A minibinder against a pyridoxamine 5'-phosphate oxidase family protein

We start with a 75-residue minibinder that had no settled way of sitting on its target: the prediction could not place it with confidence. That target was a pyridoxamine 5'-phosphate oxidase family protein from Actinomycetota, or possibly one domain of it. All structures and binding effects here were computed, not measured, and may be mistaken.

The target sequence: MTAPDQTPRTPRDDTGLDRSGLDDTGLEVLDVEACIARLARTPIGRMAFVEDGRLTVLPVTYGWHEGGIVFRTLHGGKLSAAAHREEVAFEVDEWDADHHTGWSVLVRGTARVVTDWAEREELEQSGVVAWAKERWRDRWVRIEPDEITGRRIP

The starting binder: MERFTPTPEVNGRLRYARVTLTDRRTGETYAVVAMVDAQGRPLRMLFMSKLPAELRAELKRAGEEALRRYAAAAQ

Every swap was made in the binder, and each variant was compared with the reference, meaning the best design up to that point.

The first variant, Leu14→Val, came out behind the starting design in the prediction. This loop residue kept its hydrophobic character but lost a carbon. Neither version had a dependable pose, so there were no contacts to explain the difference.

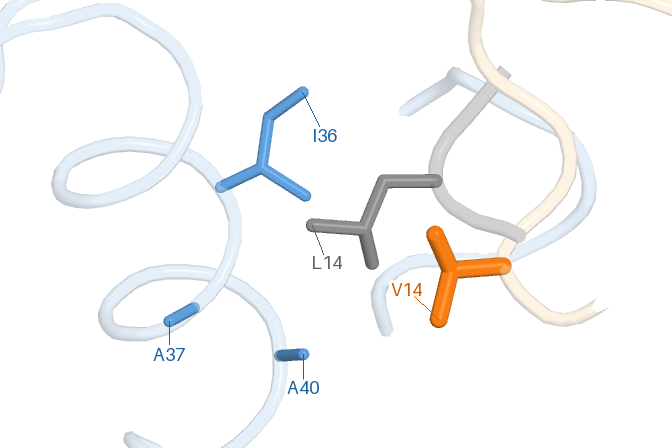
Leu14→Val beside target Ile36, Ala37 and Ala40, with the old side chain in gray, the new one in orange and the target's residues in blue. Throughout, dashed lines are the polar contacts of just the one model drawn; the text counts only contacts that most of the models share.

Next, Tyr16→Glu + Thr29→Val was inferior by the score. An aromatic ring on the second strand became a negative charge, and the third strand lost a hydroxyl. The binder still found no clear seat.

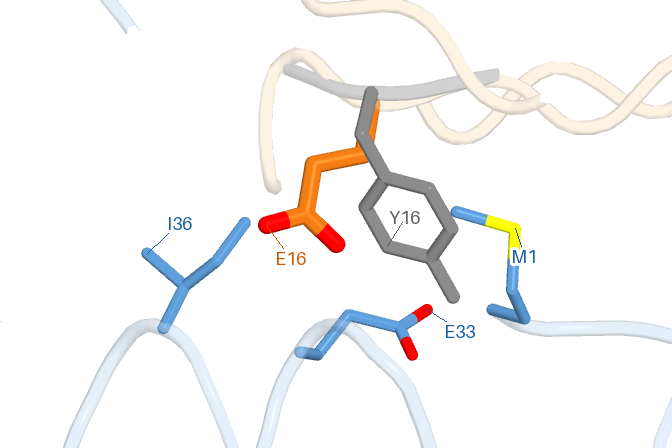
Tyr16→Glu with target Met1, Glu33 and Ile36, the old binder laid onto the new pose.

Leu43→Tyr + Lys50→Val also fell behind in the prediction. It put a phenol ring on the fourth strand and removed a positive charge from a loop, and the placement remained uncertain.

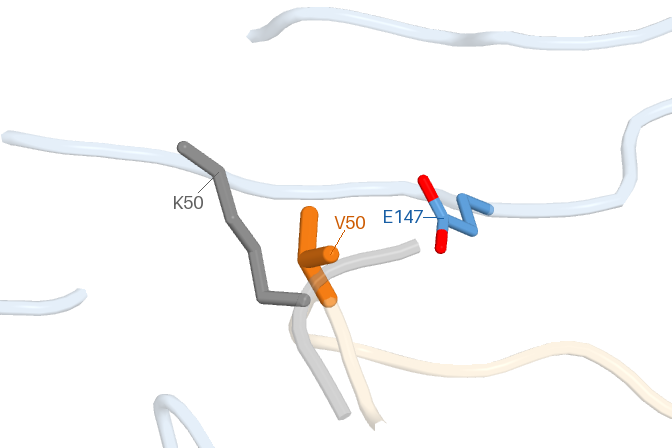
Lys50→Val with target Glu147, the old binder laid onto the new pose.

The score ranked Leu14→Phe + Leu46→Gly as inferior. One loop leucine grew into a ring while another lost its side chain altogether. Without a trustworthy pose, we could not say which mattered.

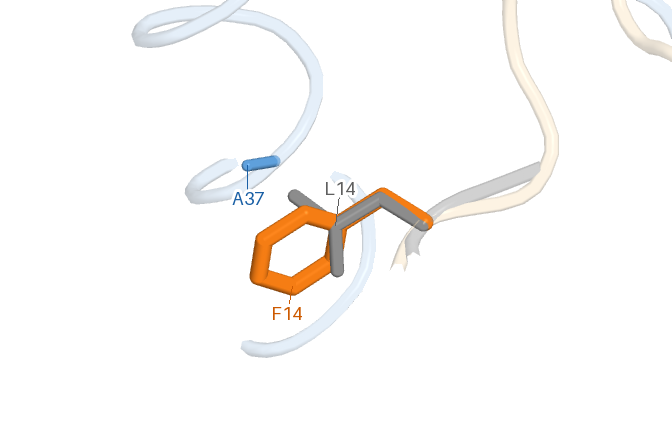
Leu14→Phe with target Ala37, the old binder laid onto the new pose.

Met35→Phe, on its own, came out behind in the prediction. A flexible side chain on the third strand became a rigid ring. That may have been harder to accommodate, but no reliable interface was available to show it.

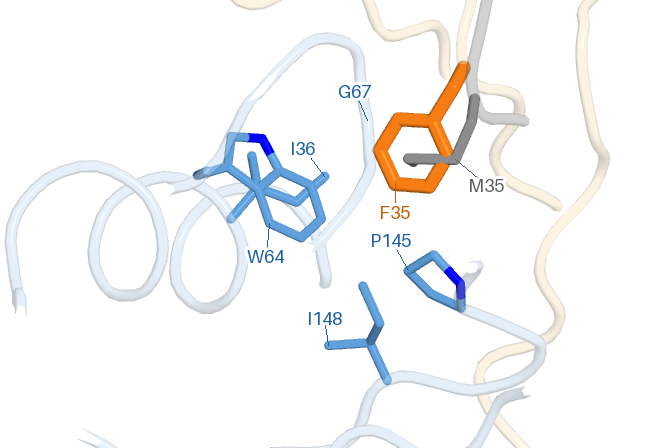
Met35→Phe among target Ile36, Trp64, Gly67, Pro145 and Ile148.

With Val33→Lys + Leu46→Asn, the result was again inferior by the score. Two hydrophobic side chains, on the third strand and in a loop, turned polar, and the binder's position stayed unresolved.

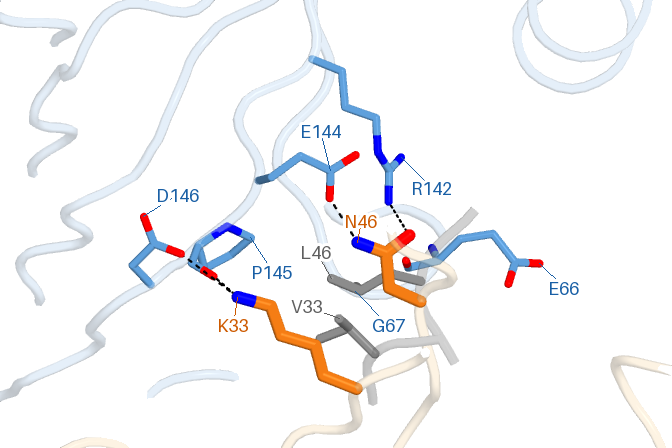
Val33→Lys + Leu46→Asn with target Glu66, Arg142, Glu144 and Asp146, the old binder laid onto the new pose.

Leu46→Tyr + Lys50→Ser ended up behind in the prediction. Among the loop residues, one gained bulk and the other gave up its length and charge. No convincing pose emerged.

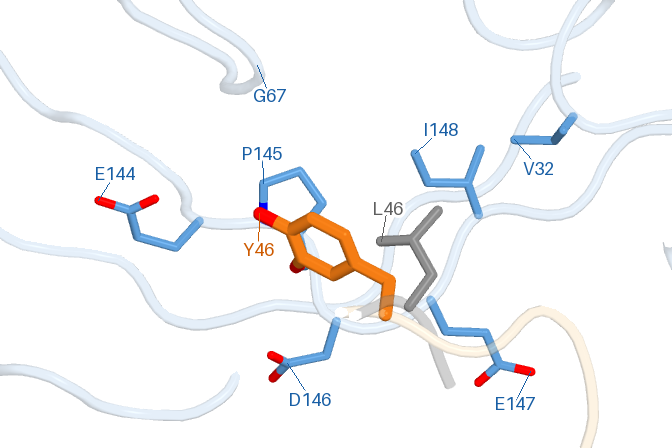
Leu46→Tyr near target Pro145, Asp146, Glu147 and Ile148.

Val33→Leu + Leu46→Ala proved inferior by the score, although both positions stayed nonpolar, and the docking was still undefined. Glycine, asparagine, tyrosine and alanine had now all appeared at binder position 46 in losing variants, though always alongside another swap.

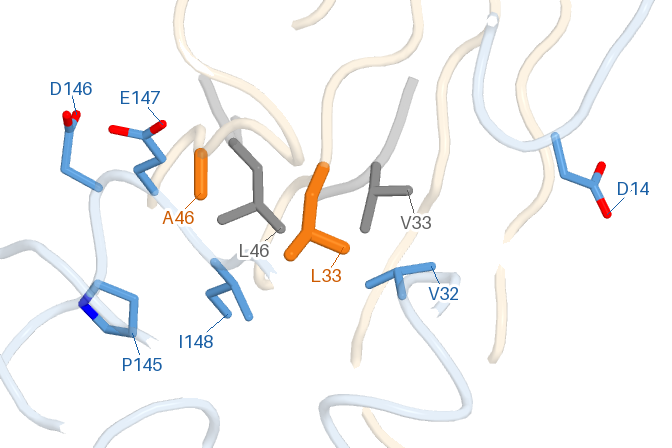
Val33→Leu + Leu46→Ala with target Asp14, Val32, Pro145, Asp146 and Ile148.

Then Arg15→Asn + Thr29→Phe came out far ahead in the prediction and became the reference. Now there was a pose we could read. The binder's Asn15, on the second strand, lay against the target's loop at Glu66 and Gly67 and hydrogen-bonded to the Gly67 backbone. Its Phe29, on the third strand, rested on target Pro8. A short amide can plausibly meet an exposed backbone at close range, where arginine may have been too long. Still, this variant alone could not divide the credit.

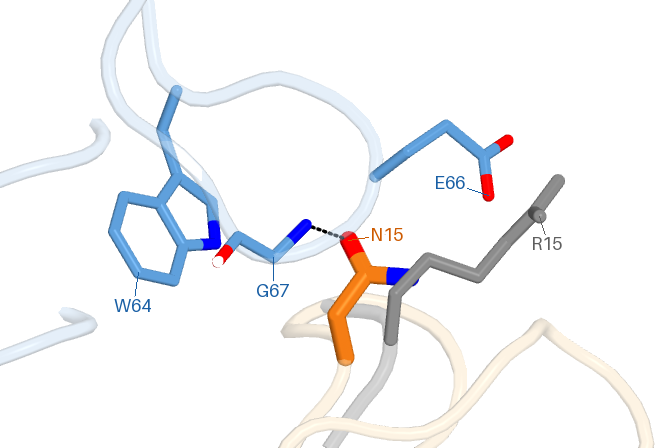
Arg15→Asn beside target Trp64, Glu66 and Gly67.

Phe47→Lys was superior by the score and was carried forward in the new reference. Before and after, this loop residue leaned on target Asp146 and shared a backbone-to-backbone hydrogen bond with it, so the contacts did not explain the gain. Lysine may simply have suited these acidic surroundings better than an oily ring, although no salt bridge appeared.

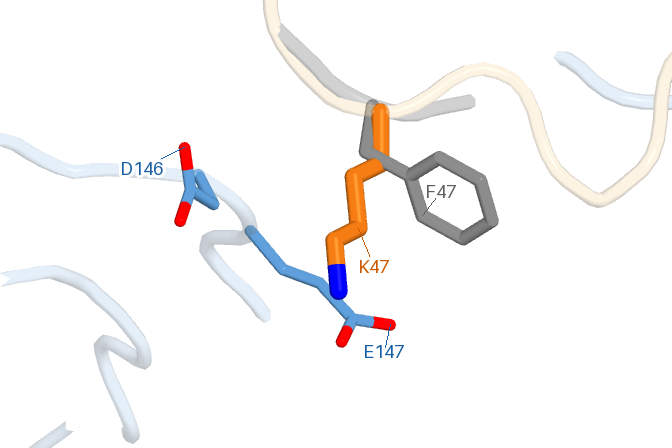
Phe47→Lys beside target Asp146 and Glu147.

Ala31→Gly + Leu43→Lys came out behind in the prediction. On the third strand, Ala31 had grazed target Asp14, and glycine kept no lasting contact. On the fourth, Leu43 had rested against target Glu66. Lysine hydrogen-bonded to that residue's backbone, but brought its positive charge close to target Arg142, which was probably unfavorable.

The pose also moved. The binder's Lys47 picked up contact with target Glu147, but three contacts went: the Asn11 hydrogen bond to target Glu33, the Leu14 packing on target Ala37, and the Asn15 hydrogen bond to the target's Gly67 backbone. Those losses seem to have outweighed the gains.

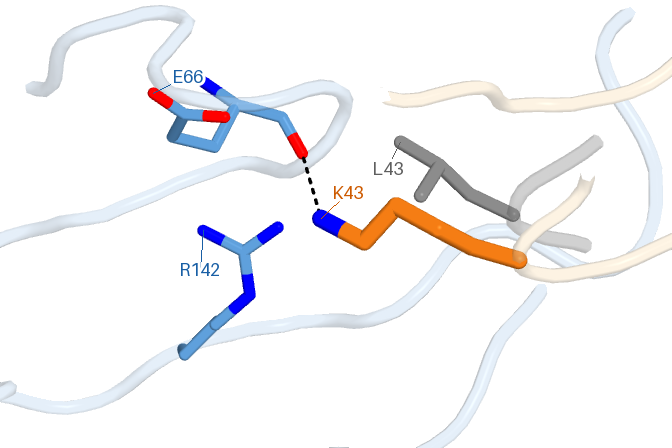
Leu43→Lys with target Glu66 and Arg142.

By the score, Tyr16→Arg + Arg44→Glu was far inferior, and the binder lost its defined pose. Its Tyr16 had covered Val32, Glu33 and Ile36 on a target helix, a patch well suited to a broad ring. Its Arg44, on the fourth strand, had lain against target Glu144, hydrogen-bonded to the Pro145 backbone and formed a salt bridge with Asp146. A glutamate there would be expected to repel those acids. Either swap could have done the damage.

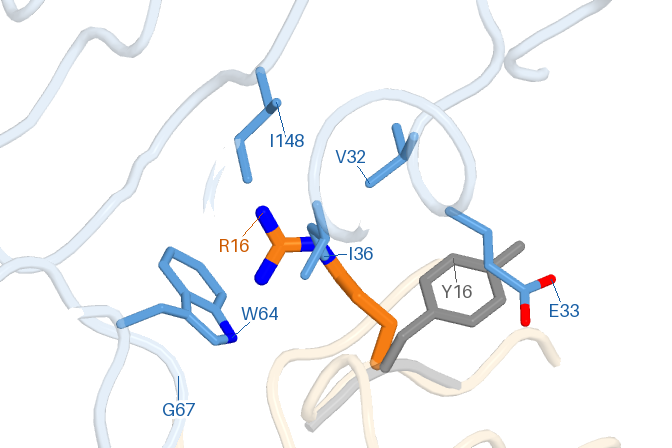
Tyr16→Arg near target Val32, Glu33 and Ile36, the variant laid onto the earlier design's pose.

Asn15→Arg + Leu51→His fell far behind in the prediction and likewise could not be placed reliably. In the reference, Asn15 had nestled against target Glu66 and Gly67, hydrogen-bonding to both backbones, while the loop residue Leu51 had no consistent contact. That made the return to arginine the likelier cause, though histidine might have disturbed the binder itself.

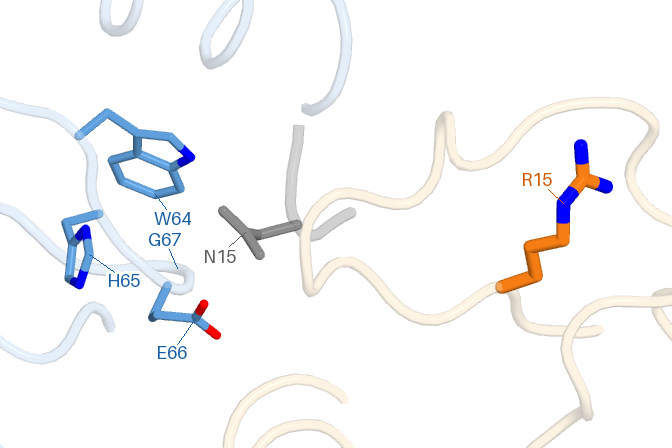
Asn15→Arg near target Trp64, His65, Glu66 and Gly67, the variant laid onto the earlier design's pose.

Val32→Ala + Lys47→Arg was much inferior by the score. The binder's position 32, on the third strand, made no regular target contact in either form. At 47, the packing and backbone pairing with target Asp146 gave way to a hydrogen bond to the backbone of target Ile148, and the pose shifted. Keeping a positive charge was not enough in this pair. The bulkier arginine may have upset the fit, or alanine may have weakened the binder's own sheet.

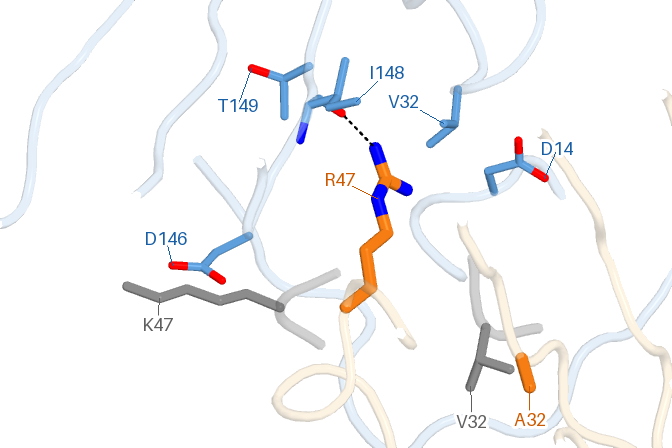
Val32→Ala + Lys47→Arg with target Asp14, Val32, Asp146, Ile148 and Thr149.

The prediction put Asn15→Tyr + Phe29→Lys far behind, with no dependable pose. Phe29 had only brushed target Pro11 and Arg12 in the reference, whereas Asn15 had held the backbone of target Glu66 and Gly67. A large ring probably could not reproduce that close polar fit, although lysine beside target Arg12 may also have hurt.

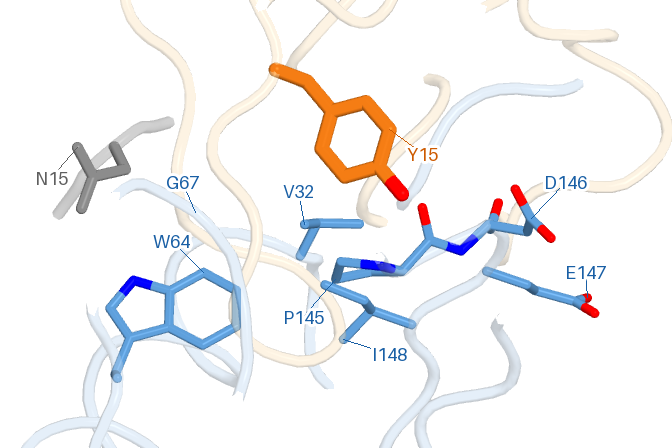
Asn15→Tyr near target Trp64, Gly67 and Ile148, the variant laid onto the earlier design's pose.

Asn15→Val + Arg44→Gln was also far inferior by the score, and the pose dissolved. Valine is near asparagine in size, but its side chain cannot hydrogen-bond to the target's Glu66 and Gly67 backbone. Glutamine is polar, but lacks the charge for a salt bridge to target Asp146. Two likely anchors went together, so their shares remained unknown.

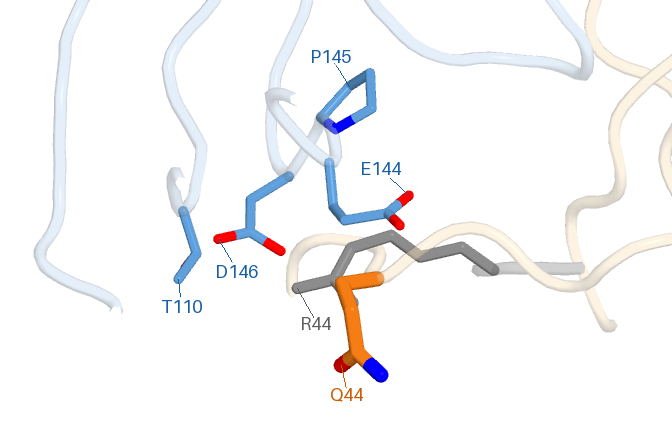
Arg44→Gln with target Thr110, Glu144, Pro145 and Asp146, the variant laid onto the earlier design's pose.

The single swap Arg18→Met came out far behind in the prediction. From the second strand, Arg18 had formed a salt bridge with target Asp14, whereas methionine only skimmed target Val32. The binder shifted. Its Tyr16 gained a hydrogen bond to target Glu33, but its Asn11 lost one to the same residue, and its Leu14 came off target Ile36 and Ala37. The charge pair had apparently helped keep the wider interface aligned.

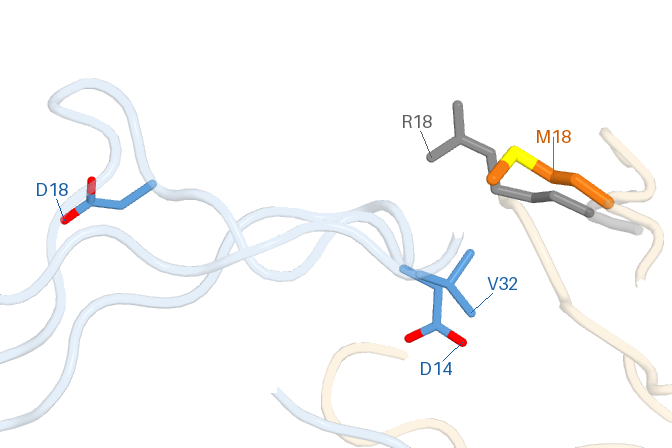
Arg18→Met with target Asp14, Asp18 and Val32.

Ala17→Gly + Phe29→Thr was superior by the score and became the reference. Position 17, on the second strand, had no persistent target contact either way, and threonine at 29 brushed target Pro11 and Arg12 just as phenylalanine had. The contacts left this gain unexplained. But since it restored the original Thr29, the ring was evidently dispensable, which pointed to Asn15 as the main source of the earlier leap.

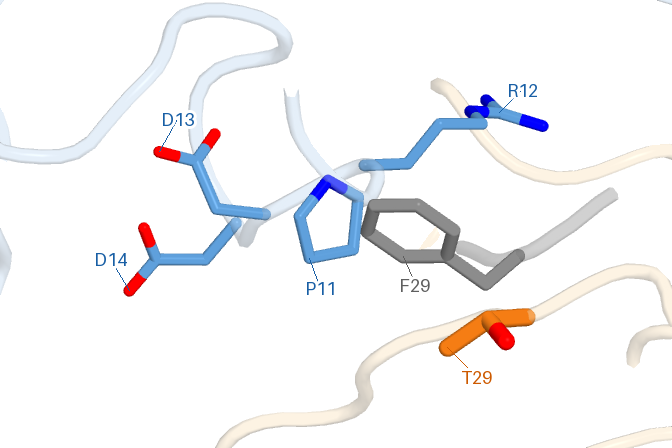
Phe29→Thr near target Pro11, Arg12, Asp13 and Asp14.

That last variant was the best overall. It came out far ahead of the start in the prediction, had a confidently modelled interface, and carried Arg15→Asn + Ala17→Gly + Phe47→Lys.

The final binder: MERFTPTPEVNGRLNYGRVTLTDRRTGETYAVVAMVDAQGRPLRMLKMSKLPAELRAELKRAGEEALRRYAAAAQ

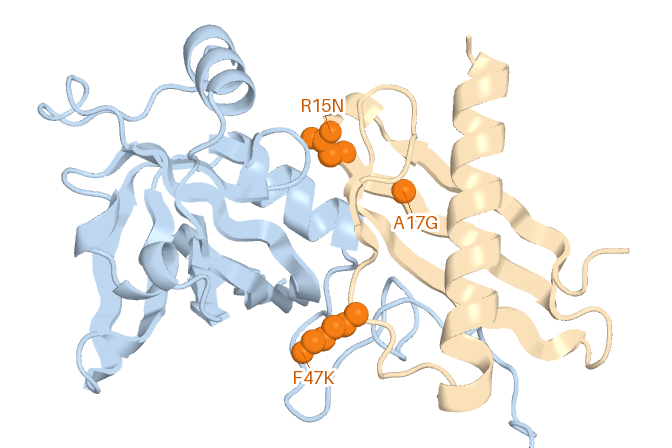
The final complex, with the target pale blue, the binder pale orange and the side chains that differ from the start as orange spheres.

So what did this target want? The predictions favored a short polar side chain, asparagine, at binder position 15, hydrogen-bonding to the backbone of the target's loop at Gly67. They kept hydrophobic cover around it: binder Leu14 and Tyr16 on the helix carrying target Val32, Ile36 and Ala37, Met35 against target Ile36, Trp64, Gly67 and Ile148, and Leu46 against target Pro145, Asp146 and Ile148. Binder Ala31 and Val33 added packing on target Asp13, Asp14 and Val32.

Along the target's acidic stretch from Glu144 to Glu147, the predictions favored arginine at binder position 44 and lysine at 47, with its backbone paired to Asp146. Binder Asn11 hydrogen-bonded to target Glu33, and Lys50 to the backbone of target Thr15. Arginine at 18 was also preferred to methionine, although its salt bridge was not among the final contacts.

The predictions argued against bulky or purely hydrophobic residues at binder position 15, removing the positive charge at 18 or 44, charging position 16, and placing lysine at 43 near target Arg142. Of these, only the swap at 18 was tested alone, so the others remain more tentative guides to predicted binding.